Student: What surface does this minibinder cover on its target, the bacterial PTS fructose transporter subunit IIA?

The target sequence is: MSNILAPENISLNETAASQADVFQLIAEKAGELGITADTGAVVTGLAEREKQGTTGLMDGIAIPHAKSASITDAALVVVRLRESVEWESLDGNPISMAISLLIPEGEAGTTHLKLLSQVARTLIKPAVRAQLLAAETPEAVVEILGQHVVTA

The starting binder is: SIEEERARIIRLIVGRAEAFYRDFVELVKEGELGYEQLRNLARLFAMLMHDLLEWAAKVASPEEYERVKRKLERILDKLFEMAEAKKNQ

Predicted structure:
Amino acid sequence: MSNILAPENISLNETAASQADVFQLIAEKAGELGITADTGAVVTGLAEREKQGTTGLMDGIAIPHAKSASITDAALVVVRLRESVEWESLDGNPISMAISLLIPEGEAGTTHLKLLSQVARTLIKPAVRAQLLAAETPEAVVEILGQHVVTA
Amino acid sequence: SIEEERARIIRLIVGRAEAFYRDFVELVKEGELGYEQLRNLARLFAMLMHDLLEWAAKVASPEEYERVKRKLERILDKLFEMAEAKKNQ
């Protein structure tokens, strides 16, 4: 059974200079996890979704997401940065943490709707956002998100 | 059947929007968030609504799509109204 969210999906302490660099880091992690053989297609999908409206939320957190034919399994890929990058956001803050939802294009629509909705509802609470930003290990991030997302 | 699966997807779309609305109402009742924070959460719903409506467009007839769109827009309006009420407190 493939895991939508596991410690291997989480990269803390990354360095990026731009939103585009973050998309590249997400795609590279997806390649490492074996859920894509075409990291360029993942970057393109993230960028194209972002053009439709920012995925930058509050408190330095963004939820970039993509559907792509190159993705074989649904996954949440998390990248947290040492320093924030410019990224349009709902509260005007730059972004230091990306929680990225990657969905196979041929997947039933209910997987996309369920995961995106669960992530949005998890991040509605300020205390959860603070816990994610303060987490010291990938296992802690999985525990925080897994309370709301992975079991379904 | 195709019709049953379509109806199920439409119910899921509306249900996801309604679940967000309930979570938002609970945050308003808790009283810890102000106008700007609630407004930003309403804008988060608008982002979710965009993706929900993209899926609705793929499965629903034009009439079903318009009904779903209007319902989600009414939810969004209520979220902004609740946020605006905090501005006056």

Tutor: Its first two helices cover a largely helical stretch of the target from Ala108 to Ile124, hydrophobic loop residues including Leu57, Met58, Ile63 and Leu90, and a polar patch around Arg49 and His65. All structures and binding changes here are computed predictions, not measurements.

Student: The first trial is Arg43Trp, in binder helix 2. The arginine lies against target Leu90 and hydrogen-bonds to its backbone. What happens?

Tutor: The variant is predicted to bind more weakly. Tryptophan still touches Leu90, but the hydrogen bond is gone, which probably explains the loss.

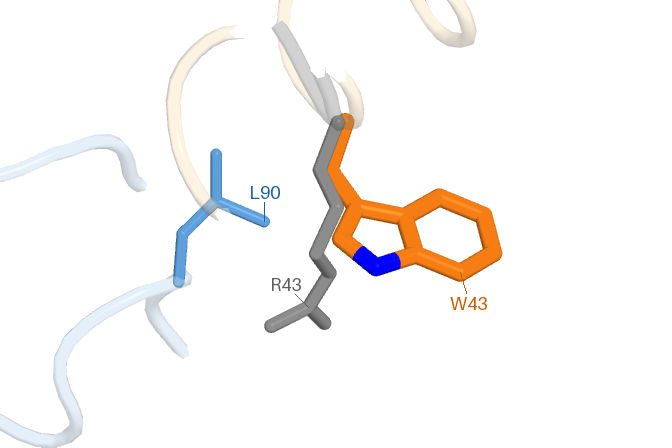
Arg43Trp beside target Leu90, with the old side chain in gray, the new one in orange and the target in blue. Dashes in these pictures mark polar contacts in a single prediction; the description keeps to bonds found in a majority of the models.

Student: What about Met47Gln? This helix 2 methionine rests on target Ile63.

Tutor: Computed binding goes down sharply. The binder cannot be placed reliably, so its new contacts are unknown. A polar amide is plausibly a poor partner for the hydrophobic isoleucine.

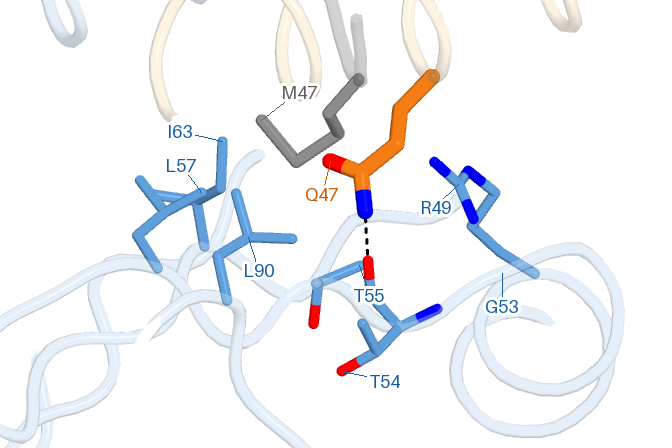
Met47Gln among target residues including Thr54, Leu57 and Ile63.

Student: And Met47Leu, at that same contact with target Ile63?

Tutor: The modelled interaction gets weaker, though less so than with glutamine. Leucine touches target Thr55 instead of Ile63. Hydrophobicity alone seems insufficient, and reaching Ile63 may take methionine's long, flexible chain.

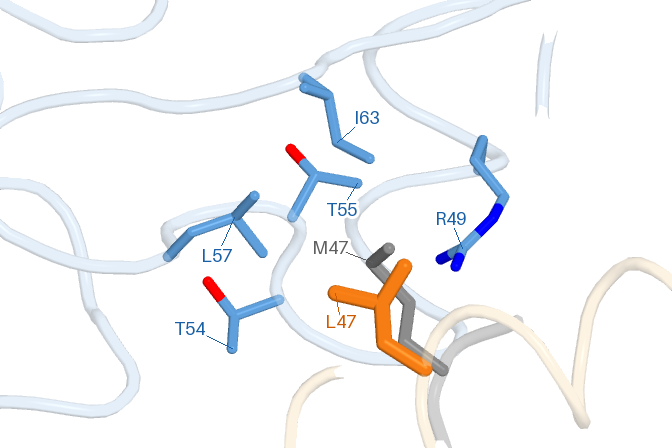
Met47Leu with target Thr55, Leu57 and Ile63 nearby.

Student: Leu33, in a binder loop, only grazes target Pro126. How does Leu33Trp fare?

Tutor: It is predicted to destabilize the complex greatly. Tryptophan does settle against Pro126, so the contacts don't explain the result. Perhaps the loop accommodates the large ring poorly.

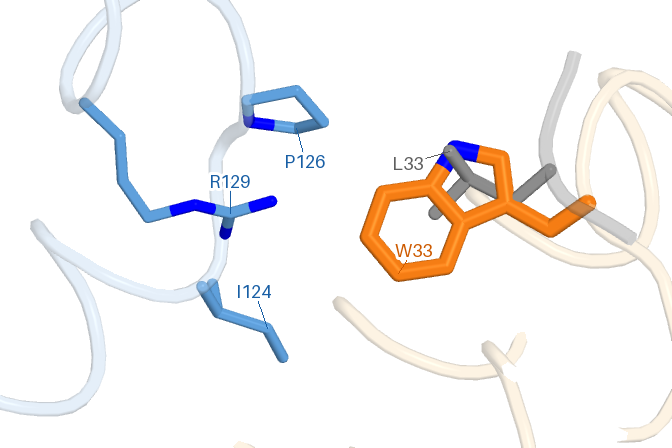
Leu33Trp near target Ile124, Pro126 and Arg129.

Student: The next trial combines Leu27Phe and Lys58Leu. Leu27, in helix 1, touches target Ile124, while Lys58, in helix 2, sits near the like charge of target Lys67. What is the result?

Tutor: The pair is predicted to bind much more weakly, with no dependable arrangement of the complex. Removing a repulsion should help in principle, so the ring may be crowding Ile124, but neither mutation is tested alone.

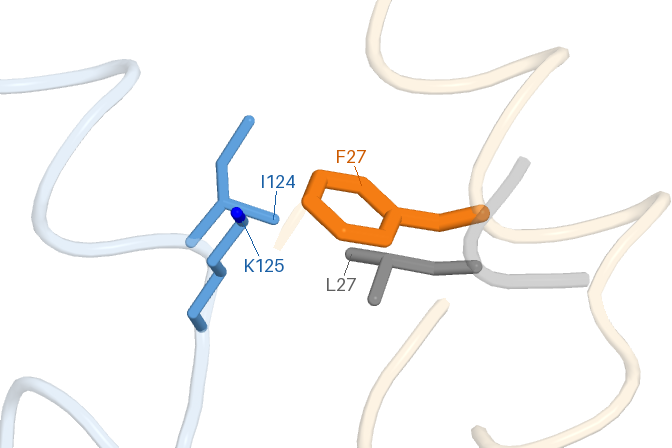
Leu27Phe beside target Ile124 and Lys125.

Student: What does Arg43Leu do, replacing the arginine that bonds to the backbone of target Leu90?

Tutor: Computed binding goes down. Like tryptophan, leucine keeps the contact with Leu90 without the hydrogen bond, again suggesting that packing cannot substitute for it.

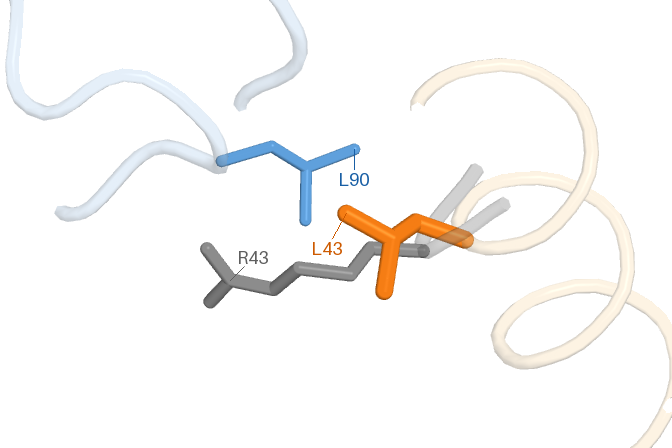
Arg43Leu next to target Leu90.

Student: Leu41, in binder helix 2, leans on target Ile124. What comes of Leu41Ile?

Tutor: This variant is predicted to bind much more tightly and replaces the starting design as the running best. Isoleucine touches the same Ile124, so no new partner accounts for the gain. Branching closer to the backbone may give a snugger hydrophobic fit.

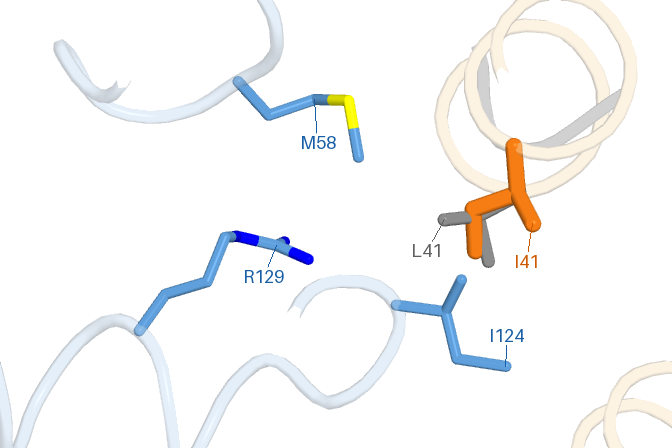
Leu41Ile with target Met58, Ile124 and Arg129.

Student: With Ile41 carried forward, what about Arg43Glu, at the hydrogen bond to target Leu90?

Tutor: The modelled interaction gets far weaker. Glutamate still touches Leu90, while binder Asn40 loses its contact there and Ile41 picks up target Met58. A carboxylate cannot donate a hydrogen bond to a backbone carbonyl, and its charge may be unwelcome near target Asp91.

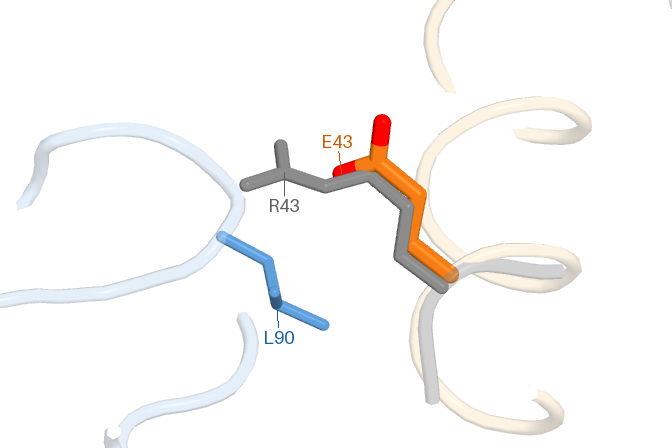
Arg43Glu alongside target Leu90.

Student: Asp23, in binder helix 1, forms a salt bridge with target Arg121. How does Asp23Glu compare?

Tutor: Computed binding drops steeply. Glutamate keeps the bridge and adds packing against Arg121, and binder Asn40 now touches target Asp91, so the contacts offer no clear cause. The shorter aspartate may hold the charge in place at less cost in flexibility.

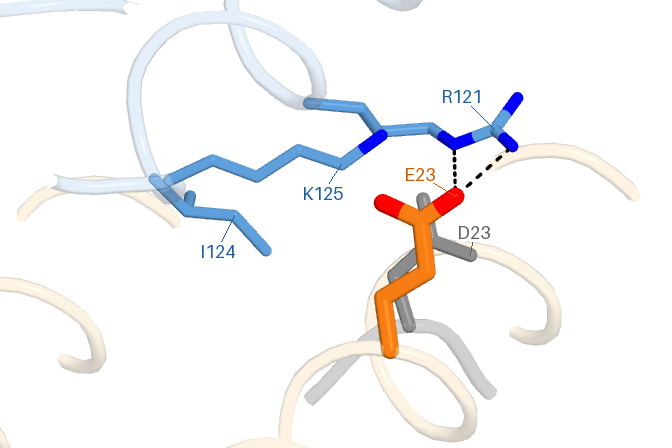
Asp23Glu near target Arg121, Ile124 and Lys125.

Student: And Arg43Met, exchanging the arginine on target Leu90 for another long side chain?

Tutor: It is predicted to destabilize the complex severely. Methionine lies against Leu90, and binder Ile41 gains target Met58. Tryptophan, leucine, glutamate and methionine all lose the backbone hydrogen bond, making that the likeliest shared cause.

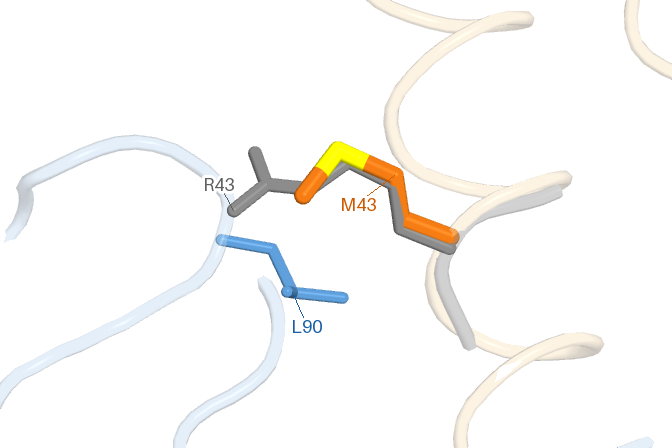
Arg43Met beside target Leu90.

Student: In the running best, Leu52 of helix 2 contacts target Leu113. What does Leu52Met do?

Tutor: Computed binding is essentially unchanged, and Leu52 stays. Methionine meets the same Leu113, so either hydrophobic side chain appears adequate.

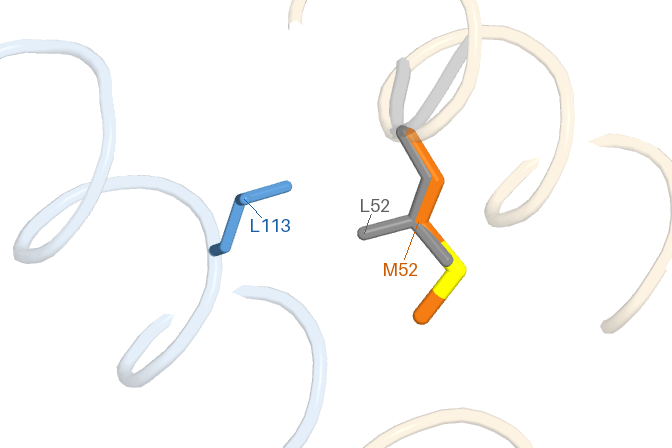
Leu52Met next to target Leu113.

Student: Asn40, also in helix 2, touches target Met58 and Leu90. What follows from Asn40Gln?

Tutor: The variant is predicted to bind far more weakly. Glutamine retains Met58 but trades Leu90 for target Asp91. Its extra length may push the amide out of a close fit between these loops.

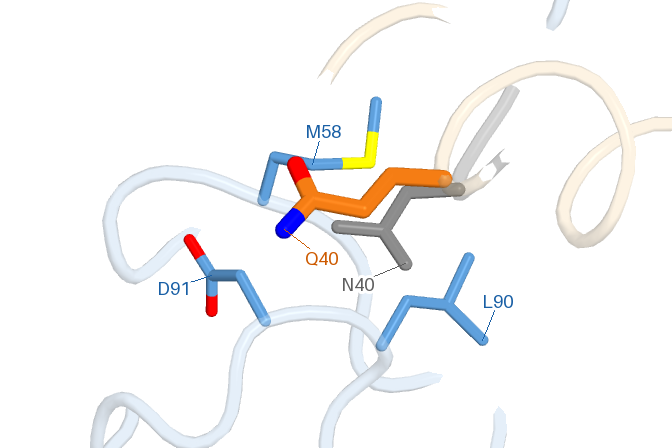
Asn40Gln among target Met58, Leu90 and Asp91.

Student: Now take Leu27Tyr with Asp51Glu. Leu27 rests on target Ile124. Asp51, in helix 2, forms a salt bridge with target Arg49, hydrogen-bonds to His65 and touches Leu116. How does the pair do?

Tutor: The modelled interaction becomes much weaker. Tyrosine touches target Ile124 and Lys125, and glutamate keeps the aspartate's partners. Binder His50 loses its hydrogen bond to target Gln52, while binder Arg16 is no longer near the like charge of target Arg121. This trial alone cannot assign the loss to either mutation.

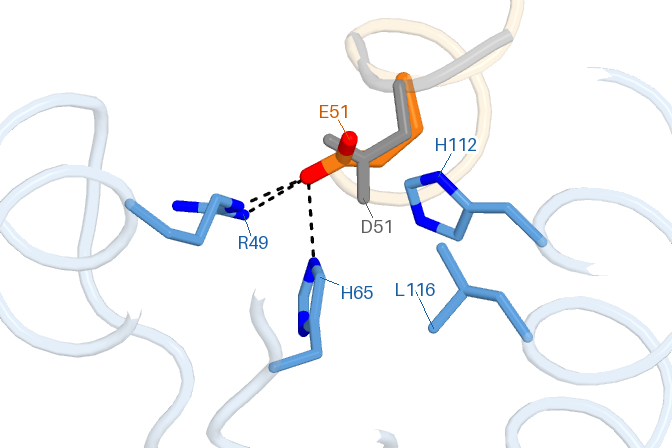
Asp51Glu with target Arg49, His65, His112 and Leu116.

Student: Arg8, in binder helix 1, just brushes target Thr110. What about Arg8Ser?

Tutor: Predicted binding stays about level, so the running best keeps Arg8. Serine makes no lasting target contact; elsewhere, binder Trp55 gains target Lys67 and binder Asn40 loses target Leu90. Position 8 seems peripheral.

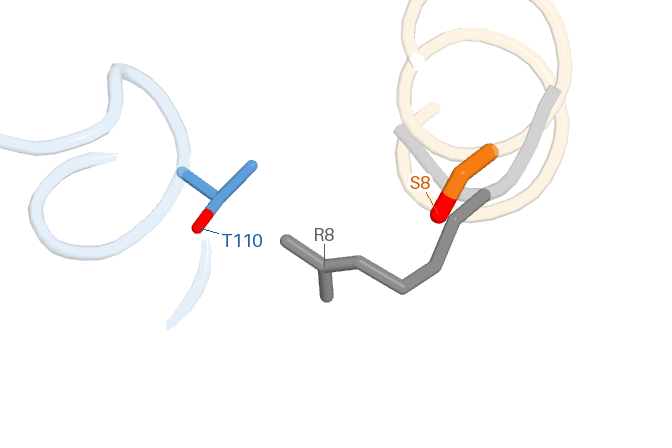
Arg8Ser near target Thr110.

Student: Phe20, in helix 1, lies across target Ala120, Arg121 and Ile124. What is the effect of Phe20Gln?

Tutor: Computed binding falls a long way, and the binder's placement becomes uncertain. A flexible, polar glutamine probably cannot replace the broad nonpolar face that the ring presents to this target helix.

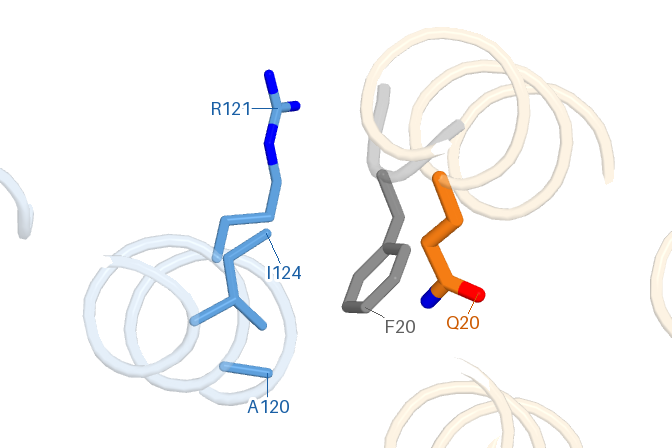
Phe20Gln beside target Ala120, Arg121 and Ile124.

Student: Suppose Asp51Glu comes with Leu79Met. Asp51 meets target Arg49, His65 and Leu116, while Leu79, in binder helix 3, has no consistent target contact. What then?

Tutor: Together they are predicted to stabilize the complex, and both join the running best. Glutamate keeps those partners, Met79 stays off the interface, and binder His50 again loses its bond to target Gln52. The contacts leave the gain unexplained: glutamate may reach the polar patch more comfortably, or methionine may improve the binder's own packing. The result does cast suspicion on Tyr27 in the earlier pairing.

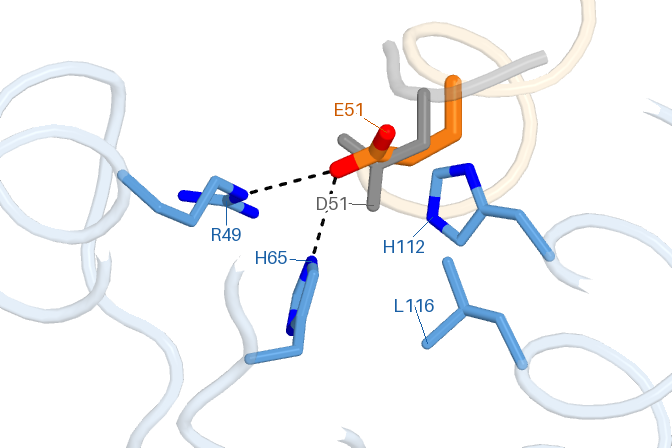
Asp51Glu amid target Arg49, His65, His112 and Leu116.

Student: In that design, Ile13 of helix 1 makes only glancing contact with target Leu113. How does Ile13Asn fare?

Tutor: The modelled interaction gets stronger, and the mutation is kept. Asparagine sits against Leu113 and hydrogen-bonds to the backbone of target Gly109. Binder Ile9 takes over target Thr110 from binder Leu12, which also leaves target Lys114. Binder Leu48 gains target Ala120, and binder Arg16 is no longer close to target Arg121. The new hydrogen bond plausibly anchors helix 1 in a slightly different position.

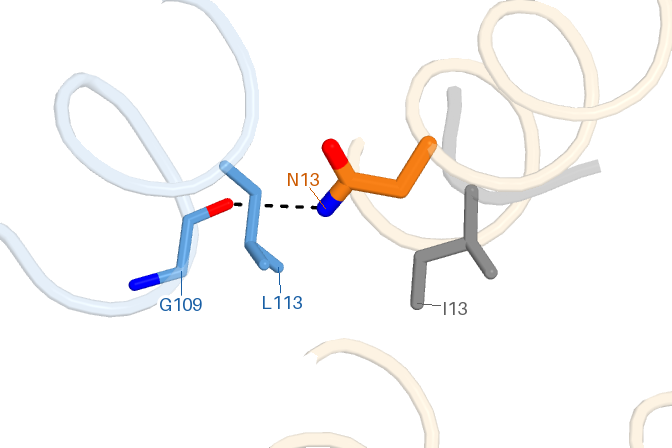
Ile13Asn with target Gly109 and Leu113.

Student: Which design is best overall?

Tutor: The one carrying Ile13Asn, Leu41Ile, Asp51Glu and Leu79Met. It is predicted to bind much more tightly than the start, with a confidently modelled interface.

Its sequence is: SIEEERARIIRLNVGRAEAFYRDFVELVKEGELGYEQLRNIARLFAMLMHELLEWAAKVASPEEYERVKRKLERILDKMFEMAEAKKNQ

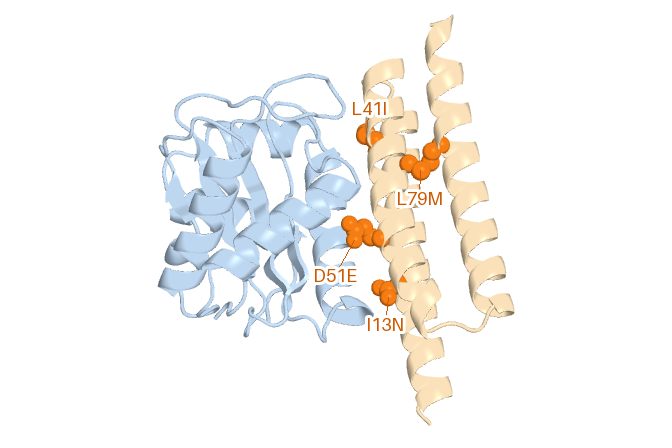
The final complex, with the target in pale blue, the binder in pale orange and the side chains that differ from the start as orange spheres.

Student: So what does this target want from a binder?

Tutor: The predictions favor a closely fitted hydrophobic center. Binder Phe20, Leu27 and Ile41 gather around target Ile124, with isoleucine strongly preferred to leucine at 41. Binder Met47 reaches target Ile63, while binder Leu44, Leu48 and Trp55, which these trials never vary, cover target Leu57, Ala120, Leu116 and Leu113.

Around that center, they favor polar side chains of suitable reach. Binder Arg43 and Asn13 bond to the target backbone at Leu90 and Gly109. A short aspartate at 23 pairs with target Arg121, and a short asparagine at 40 fits against target Met58 and Leu90. An acid at 51 meets target Arg49 and His65, though glutamate comes out ahead only in company with Met79.

The predictions argue against replacing binder Arg43, putting glutamine at 20 or 47, using leucine at 47, lengthening 23 or 40, or placing tryptophan at 33. Aromatic rings at 27 also look unfavorable, although that evidence comes only from paired mutations.